# Binder notebook: a minibinder against a putative flavoprotein

The target is a putative flavoprotein from Lactobacillaceae; the sequence shown may be one domain of it.

Target sequence: MDPHTNGNTARSVKENFTDFETINLATVKVPPFPGPKTPDEASKIFEKMRNYDRIIIGSPVYFSGISGLTKTMIEWESTQPRDFLTGRRIVAFIRGMSANPSVDQPAYAIIKNFADYAGATFTTI

Starting binder, the first template: SSSLKAEIEEYRRRREKKGKKGKKRRVLVILNLEGISPEEKERIIRDLLESIMRMADEEDEDFDFDDLYNAVAQLLDN

Modelled complex:
Amino acid sequence: MDPHTNGNTARSVKENFTDFETINLATVKVPPFPGPKTPDEASKIFEKMRNYDRIIIGSPVYFSGISGLTKTMIEWESTQPRDFLTGRRIVAFIRGMSANPSVDQPAYAIIKNFADYAGATFTTI
Amino acid sequence: SSSLKAEIEEYRRRREKKGKKGKKRRVLVILNLEGISPEEKERIIRDLLESIMRMADEEDEDFDFDDLYNAVAQLLDN
Repeated sequence: MDPHTNGNTARSVKENFTDFETINLATVKVPPFPGPKTPDEASKIFEKMRNYDRIIIGSPVYFSGISGLTKTMIEWESTQPRDFLTGRRIVAFIRGMSANPSVDQPAYAIIKNFADYAGATFTTI
Repeated sequence: SSSLKAEIEEYRRRREKKGKKGKKRRVLVILNLEGISPEEKERIIRDLLESIMRMADEEDEDFDFDDLYNAVAQLLDN
């Protein structure tokens, strides 16, 4: 057995860094882009992303398309340095109503562009 | 929901029976669930949970199951 392997106890002592955290954008309500400064709501999310190995960005897709709040958060990325998430992976979770996956391509492209600017790798689930 | 907790517990038991130690990964989930009915919200979150568990199995990853349950519960509250 690898002597450097720690049990769950070592993980529990890091109360500020959980293995699994969620943000519901409906409760955060990032202000509309553009604006004179990055709003605290957006900068806090981008700073938090730096603490994680996988960042799952998801939007259910209905006839109305990708969530406006999700798109608003993504638009504020232009205020961040390029490559600010190097070494992390952006994971897109898109669920549309259509069996044809090409209907979801615009949503995936938006999230992939976010990952590319951030210097992160990109996958889908 | 109690059924989602049961699914997480079943997944934990399955991982323990395999005896695997996956690479630890910290995961942040960002969603917008505004205006979604409670029934549809549960369906989406269940799909997300299953997708995350599949990714973890495929990539031999591990995470804290209490944190997973708390994250799912938080998403359902909103």

Computed structures and predicted interface quality, not measured affinities, stand behind every contact and outcome below.

## Leu31→Val + Ala71→Ser

In the template, binder Leu31 sits on a strand, touching the target's Gly58 and pairing through its backbone with Ile23 and Leu25. Ala71, on the third helix, rests against target Phe20. The mutant is predicted to bind about as well as the template, which stays. Val31 keeps every contact of Leu31. Ser71 adds hydrogen bonds to the backbone of Phe20 and, from its own backbone, to Thr22. Both changes are small, which may be why little moves.

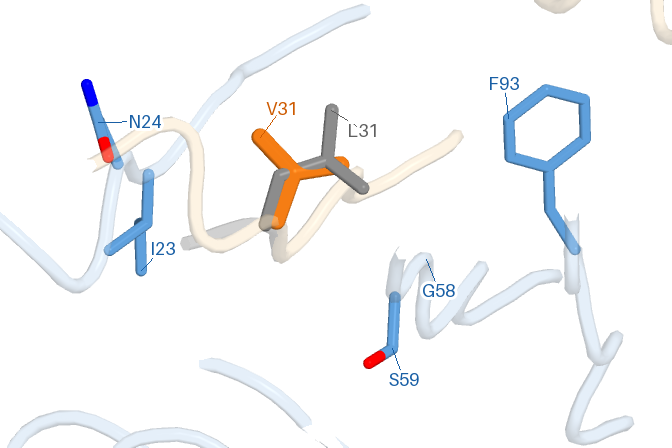
Leu31→Val beside the target's Ile23, Asn24, Gly58, Ser59 and Phe93; old side chain gray, new one orange, target residues blue. In every panel, a dashed line is a polar contact in that particular model; the discussion ignores those that don't recur across predictions.

## Leu28→Met + Leu33→Ser

Binder Leu28 fills a pocket formed by the target's Glu21, Ile23, Lys48, Met49 and Tyr52. Leu33, in the loop after the strand, only grazes Asn24. The calculation sees no real difference, and the template is unchanged. Met28 stays in the pocket, losing only Glu21, while Ser33 hydrogen-bonds to Asn24. Methionine is also large and hydrophobic, so it probably suits the pocket much as leucine does.

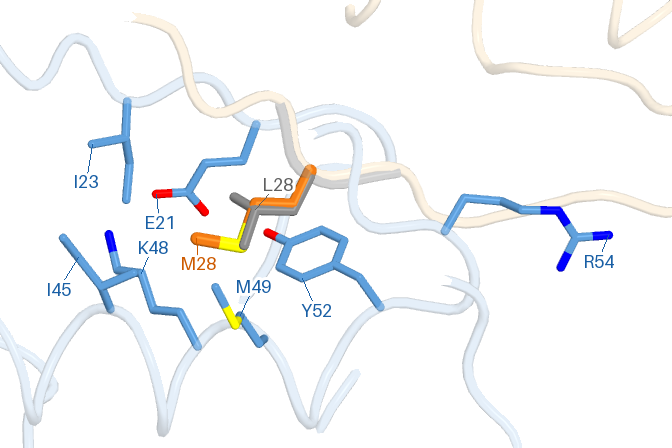
Leu28→Met with the target's Glu21, Ile23, Ile45, Lys48, Met49, Tyr52 and Arg54.

## Leu31→Lys + Asp67→Asn

Leu31 lies against target Gly58. Binder Asp67, on the third helix, hydrogen-bonds to the backbone of target Asp19 and touches Phe20, though its charge sits close to that of Asp19. This mutant is predicted to bind worse, so the template is kept. Lys31 holds the strand pairing and reaches Phe93; Asn67 still bonds to Asp19 but leaves Phe20. The lost Phe20 contact may contribute, but the pair can't be separated.

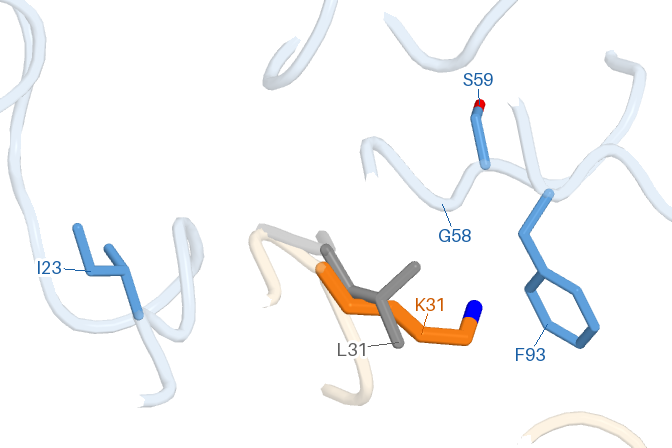
Leu31→Lys with the target's Ile23, Gly58, Ser59 and Phe93.

## Lys21→Arg + Glu34→Asp

Lys21 has no steady contact with the target. Binder Glu34, in a loop, touches Ala26 and forms a salt bridge with target Lys29. The prediction is essentially level, and the template stays. Arg21 remains free of the target, and Asp34 keeps Ala26 but not the salt bridge. Aspartate is shorter, which likely explains the lost bridge; its loss seems to cost little.

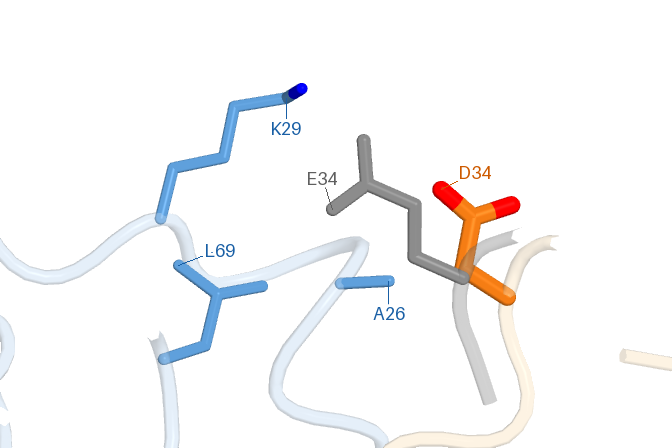
Glu34→Asp with the target's Ala26, Lys29 and Leu69.

## Leu31→Gln + Leu48→Val

Leu31 is again the strand residue over target Gly58. Leu48, on the second helix, presses against target Phe93. The calculation disfavors this mutant, and the template goes on unaltered. Gln31 and Val48 each keep the listed contacts of the residue they replace, so the contacts alone don't explain the drop. A smaller side chain against Phe93 may fill the space less well.

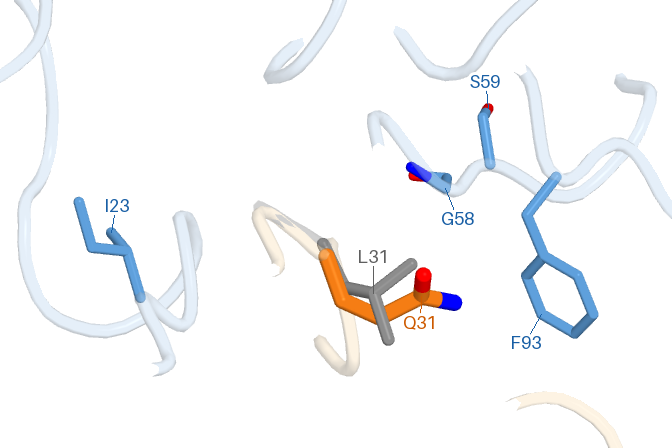
Leu31→Gln with the target's Ile23, Gly58, Ser59 and Phe93.

## Arg26→His + Val29→His

Binder Arg26 touches the target's Asp19 and Tyr52, and its side chain hydrogen-bonds to the backbone of Asn51. Val29, on the strand, lies among Phe20, Thr22 and Ile56. The pair is predicted to bind worse than the template, which remains in place. His26 bonds to Asp19 but gives up Asn51, while His29 keeps its neighbors. Histidine is shorter than arginine and more polar than valine, a plausible handicap at both sites.

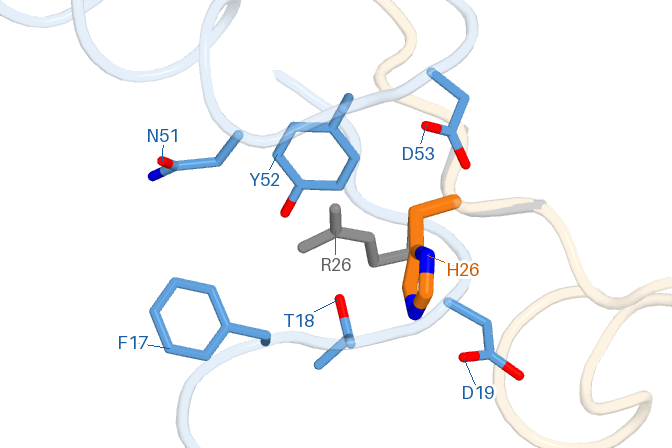
Arg26→His with the target's Phe17, Thr18, Asp19, Asn51, Tyr52 and Asp53.

## Asp62→Phe + Asp67→Tyr

Asp62 has no steady target contact. Asp67 bonds to the backbone of target Asp19 and touches Phe20. Predicted binding is about equal, so the template carries over. Phe62 still finds no partner, whereas Tyr67 lies along Thr18, Asp19 and Phe20. Removing a negative charge near Asp19 and adding an aromatic ring may offset the lost hydrogen bond.

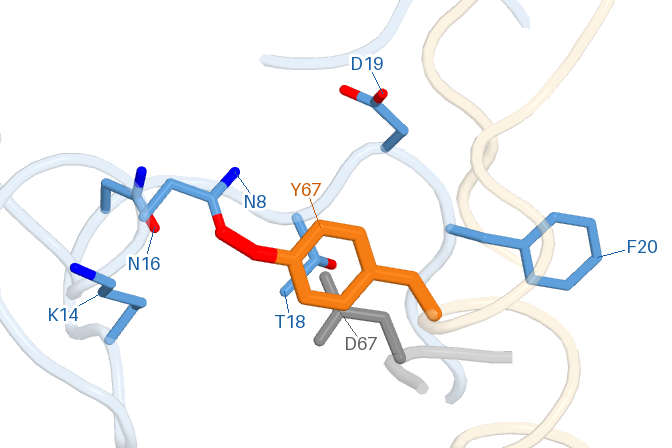
Asp67→Tyr with the target's Asn8, Lys14, Asn16, Thr18, Asp19 and Phe20.

## Glu40→Met + Ser51→Ile

Glu40 makes no steady contact. Ser51, on the second helix, hydrogen-bonds to target Arg95 and touches Ile125. The calculation rates the mutant below the template, which is retained. Met40 now meets target Met97, and Ile51 touches Phe93 and Ile125 but cannot bond to Arg95. Losing that polar partner is a likely cost, despite the extra hydrophobic contact.

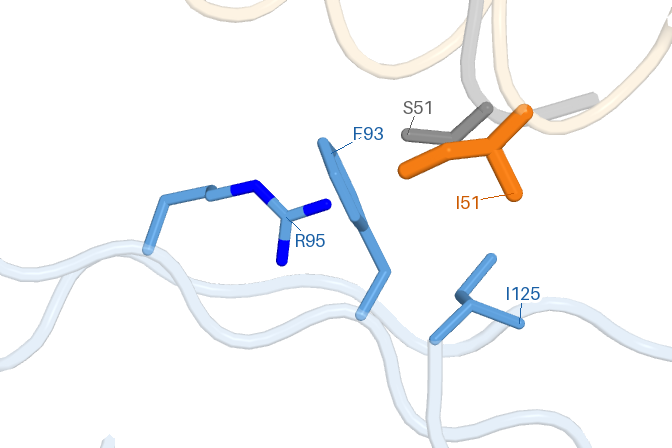
Ser51→Ile with the target's Phe93, Arg95 and Ile125.

## Leu48→Ile + Leu75→Ala

Leu48 presses on target Phe93, and Leu75, on the third helix, covers Thr22. The mutant is predicted to bind worse, and the template holds. Ile48 still meets Phe93; Ala75 still meets Thr22, with a new backbone hydrogen bond to Asn24. Alanine's small side chain probably covers less surface, though the share owed to each mutation is unknown.

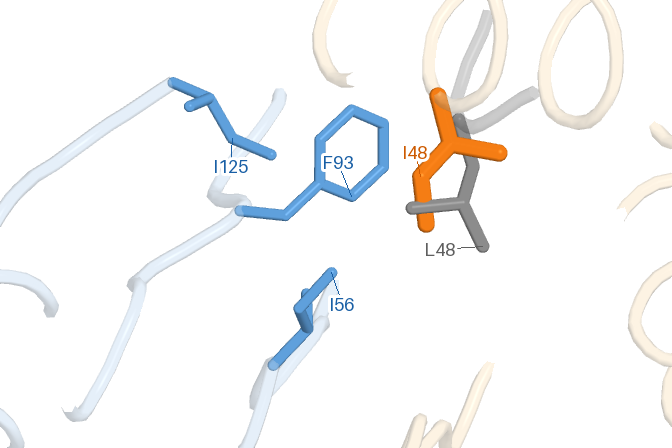
Leu48→Ile with the target's Ile56, Phe93 and Ile125.

## Val27→Arg + Val29→Asn

Val27 opens the binder's strand, touching target Phe20, Arg54 and Ile56. Val29 touches Phe20, Thr22 and Ile56. The outcome is a near tie, leaving the template as it was. Arg27 loses Ile56, and Asn29 keeps only Thr22, but the backbone pairing of both survives. That pairing may cushion the lost side-chain contacts.

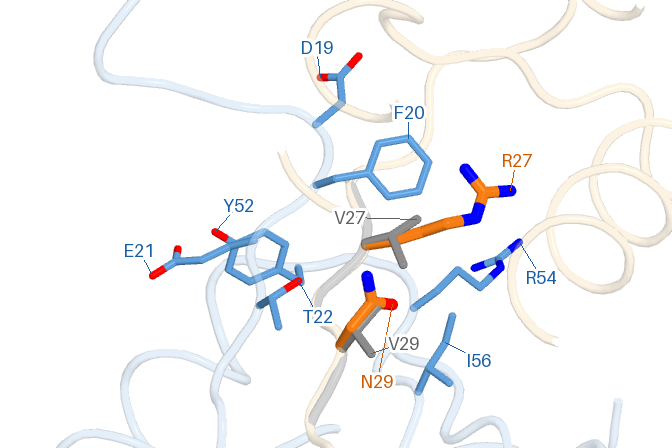
Val27→Arg and Val29→Asn with the target's Asp19, Phe20, Glu21, Thr22, Tyr52, Arg54 and Ile56.

## Val27→Lys + Leu31→Val

The same Val27 and Leu31 contacts are at stake: Phe20, Arg54 and Ile56 for the first, Gly58 for the second. The mutant is predicted to bind better and becomes the new template. Lys27 keeps all three contacts, and Val31 keeps Gly58. Lysine may help by adding positive charge near the target's Asp19 and Glu21. Leu31→Val made little difference in its earlier pairing, which hints at Lys27 without proving it.

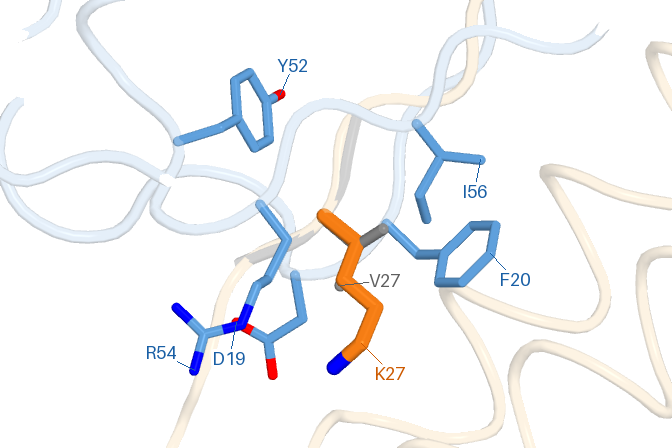
Val27→Lys with the target's Asp19, Phe20, Tyr52, Arg54 and Ile56.

## Leu28→Asn + Leu75→His

Leu28 still occupies the pocket around target Ile23, Met49 and Tyr52, and Leu75 covers Thr22. This mutant is predicted to bind worse, and the template with Lys27 and Val31 stays. The whole pose shifts: Asn28 leaves the pocket for Phe20, Arg54 and the backbone of Asp19, while His75 bonds to Thr22. Asparagine is probably too polar to hold a largely hydrophobic pocket.

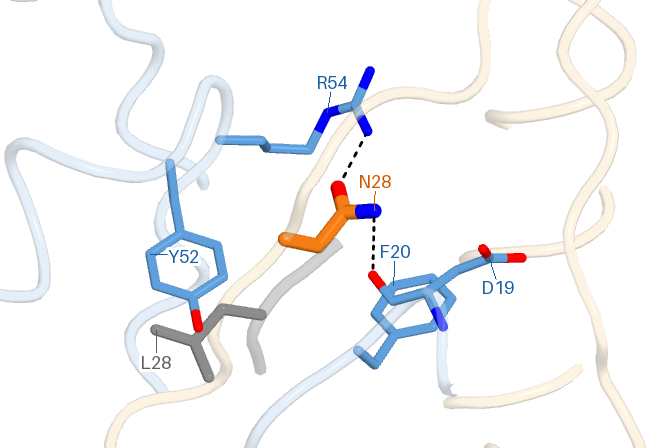
Leu28→Asn, with the old binder laid onto the new pose, and the target's Asp19, Phe20, Tyr52 and Arg54.

## Asn32→Ser + Asp64→Glu

Binder Asn32, at the strand's end, hydrogen-bonds to target Ser67 and touches Leu69. Asp64, in a loop, touches Asp19 and bonds to it through its backbone. The calculation finds the mutant and template comparable, so the template persists. Ser32 bonds to both Ser67 and Thr70, and Glu64 keeps its contacts. Both replacements preserve the polar character of the original, which fits the small effect.

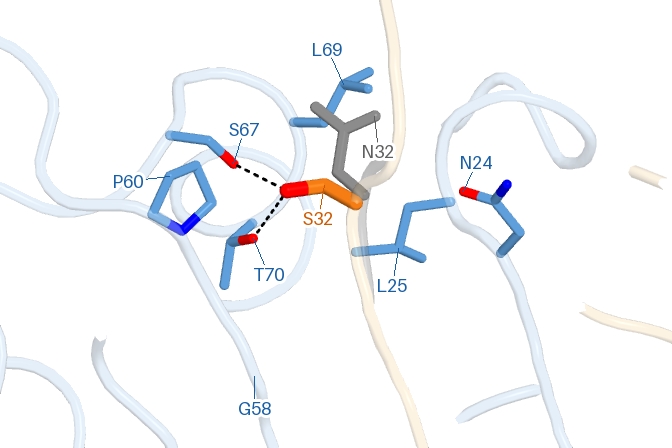
Asn32→Ser with the target's Asn24, Leu25, Gly58, Pro60, Ser67, Leu69 and Thr70.

## Ile30→Leu + Asn32→Trp

Ile30 faces the target's Ile23, Leu25, Met49 and Met73; Asn32 bonds to Ser67. Again predicted binding hardly changes, and the template is not replaced. Leu30 trades the two methionines for Ile45. Trp32 spreads over Leu25, Ala26, Ser67 and Leu69 but loses the Ser67 hydrogen bond. Added aromatic contact may balance that loss.

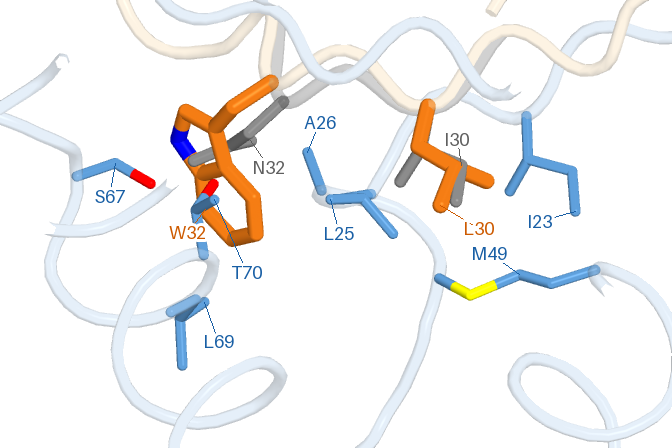
Ile30→Leu and Asn32→Trp with the target's Ile23, Leu25, Ala26, Met49, Ser67, Leu69 and Thr70.

## Val29→Met + Ile44→Ser

Val29 touches target Thr22 and Ile56, while Ile44, on the second helix, just reaches Phe93. The mutant is predicted to bind far worse, and the template remains. The pose slides, putting Met29 in the pocket that Leu28 held, beside Ile23, Met49 and Tyr52. Long, hydrophobic methionine may compete for that pocket and pull the strand out of place.

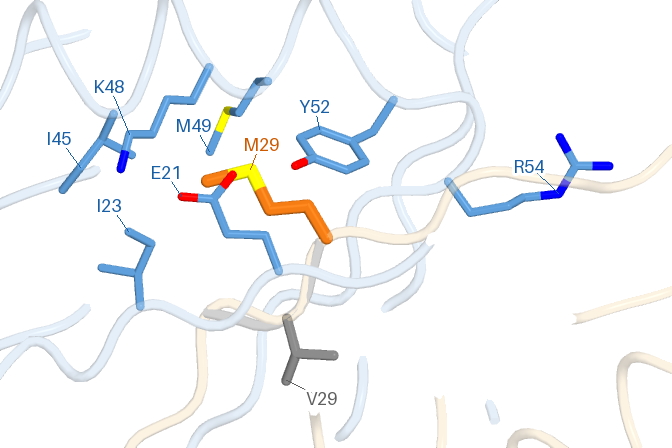
Val29→Met with the target's Glu21, Ile23, Ile45, Lys48, Met49, Tyr52 and Arg54.

## Glu34→Arg + Ile36→Leu

Glu34 pairs with target Lys29 and touches Ala26; Ile36 skims Tyr62. The prediction barely separates mutant from template, and the template continues. Arg34 drops the salt bridge and has only faint contact with Ala26 and Leu69, while Leu36 sits more firmly on Tyr62. Arginine cannot form a salt bridge with lysine, but the fuller Tyr62 contact may compensate.

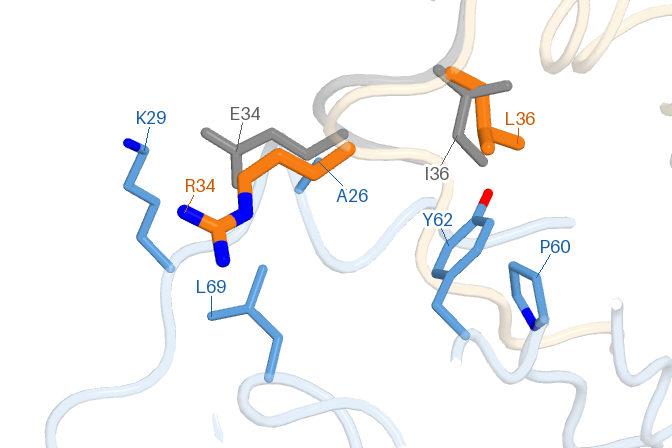
Glu34→Arg and Ile36→Leu with the target's Ala26, Lys29, Pro60, Tyr62 and Leu69.

## Asn32→Asp + Ser51→Arg

Asn32 bonds to target Ser67 and touches Leu69. Ser51 bonds to Arg95 and touches Phe93 and Ile125. The calculation favors this mutant over the template, and it takes over that role. Asp32 keeps Ser67 and Leu69 and gains backbone pairing with Gly58. Arg51 keeps Phe93 and Ile125, and its side chain bonds to the backbone of Ile125. Binder Asp47 loses its salt bridge with Arg95. Arginine's length and polarity may help it reach that backbone, but neither mutation is isolated.

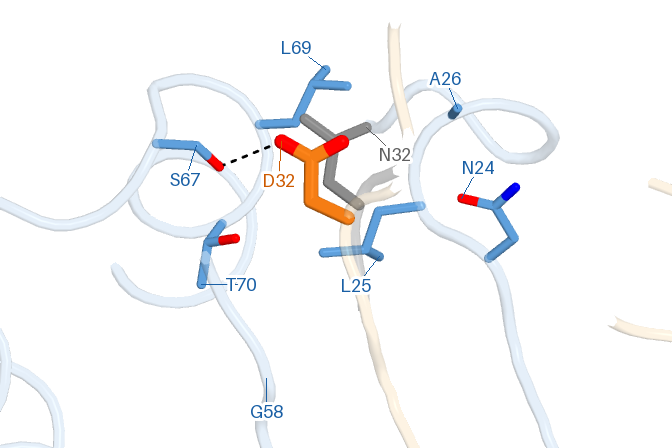
Asn32→Asp with the target's Asn24, Leu25, Ala26, Gly58, Ser67, Leu69 and Thr70.

## Leu33→Phe + Ile44→Phe

Leu33 touches target Asn24 and bonds to it through its backbone. Ile44 now touches Phe93 and Arg95. Predicted binding is roughly unchanged, and the template keeps its place. Phe33 repeats the old contacts; Phe44 spreads over Gly58, Ser59, Pro60, Phe93 and Arg95. Its larger ring likely explains the wider contact, yet some strand contacts fade, including Val29 with Thr22.

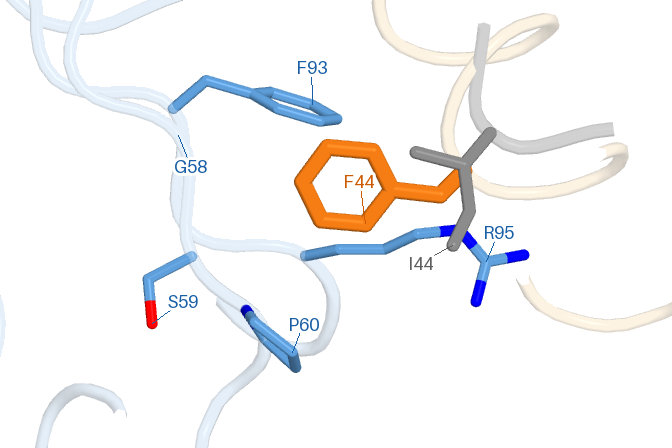
Ile44→Phe with the target's Gly58, Ser59, Pro60, Phe93 and Arg95.

## Glu50→Pro + Met55→Gln

Glu50, on the second helix, has no steady target contact. Met55, farther along it, covers target Val91 and Ile125. The mutant is disfavored by the calculation, so the template stands. Pro50 also lacks contact, and Gln55 meets Arg89, Val91 and Ile125 only lightly. Proline tends to disrupt helices and glutamine is more polar than methionine; either could be responsible.

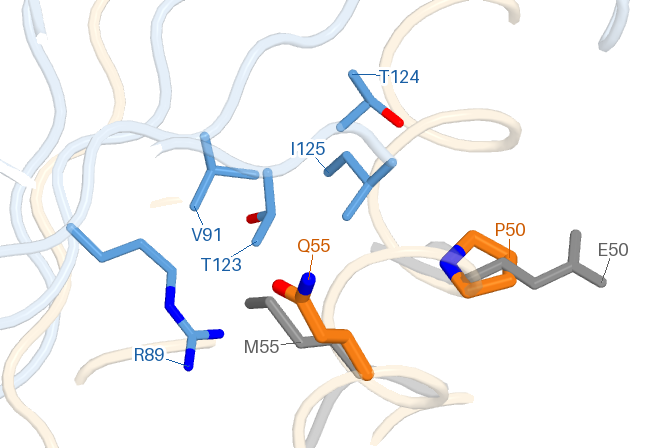
Met55→Gln and Glu50→Pro with the target's Arg89, Val91, Thr123, Thr124 and Ile125.

## The best design

The overall best is the template carrying Lys27, Val31, Asp32 and Arg51, predicted to bind far better than the starting binder.

Final binder: SSSLKAEIEEYRRRREKKGKKGKKRRKLVIVDLEGISPEEKERIIRDLLERIMRMADEEDEDFDFDDLYNAVAQLLDN

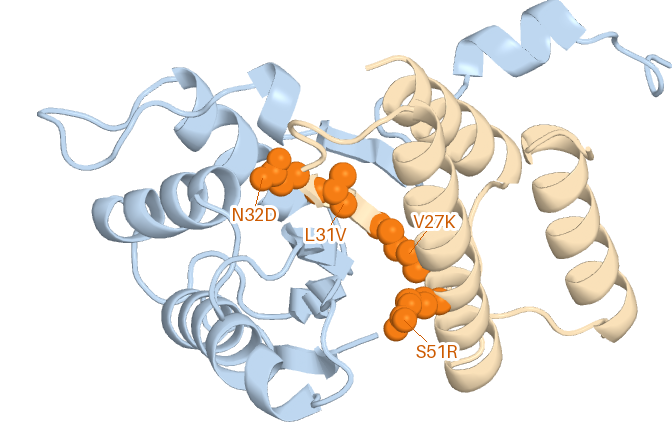
The whole final complex, target pale blue and binder pale orange, with side chains that differ from the start as orange spheres.

## What this target wants from a binder

The predictions favor a binder strand, residues 27 to 32, that pairs through its backbone with two target stretches: Asp19 to Leu25 and Arg54 to Gly58. Position 28 needs a large hydrophobic side chain for the pocket around Ile23, Met49 and Tyr52. Leucine and methionine both serve, while the pair with asparagine shifts the pose. At 29, valine is the safe choice: asparagine was tolerated in one pair, but pairs with histidine or methionine did worse.

Lysine at 27 and valine at 31 are favored together. Leucine also works at 31, whereas lysine and glutamine there appeared only in weaker pairs. Position 32 tolerates serine and tryptophan, and aspartate belongs to the best design.

On the second helix, the predictions favor leucine at 48 and methionine at 55, against Phe93, Val91 and Ile125. Arginine at 51 suits the edge near Ile125 better than isoleucine appears to. On the third helix, leucine at 75 looks preferable to alanine or histidine, though every test there was paired.

Near Asp19, arginine at 26 is worth keeping. The salt bridge from position 34 to Lys29 seems dispensable. Things to avoid are polar side chains in the position 28 pocket, a long hydrophobic one at 29 that could compete for it, and, more tentatively, proline within the second helix.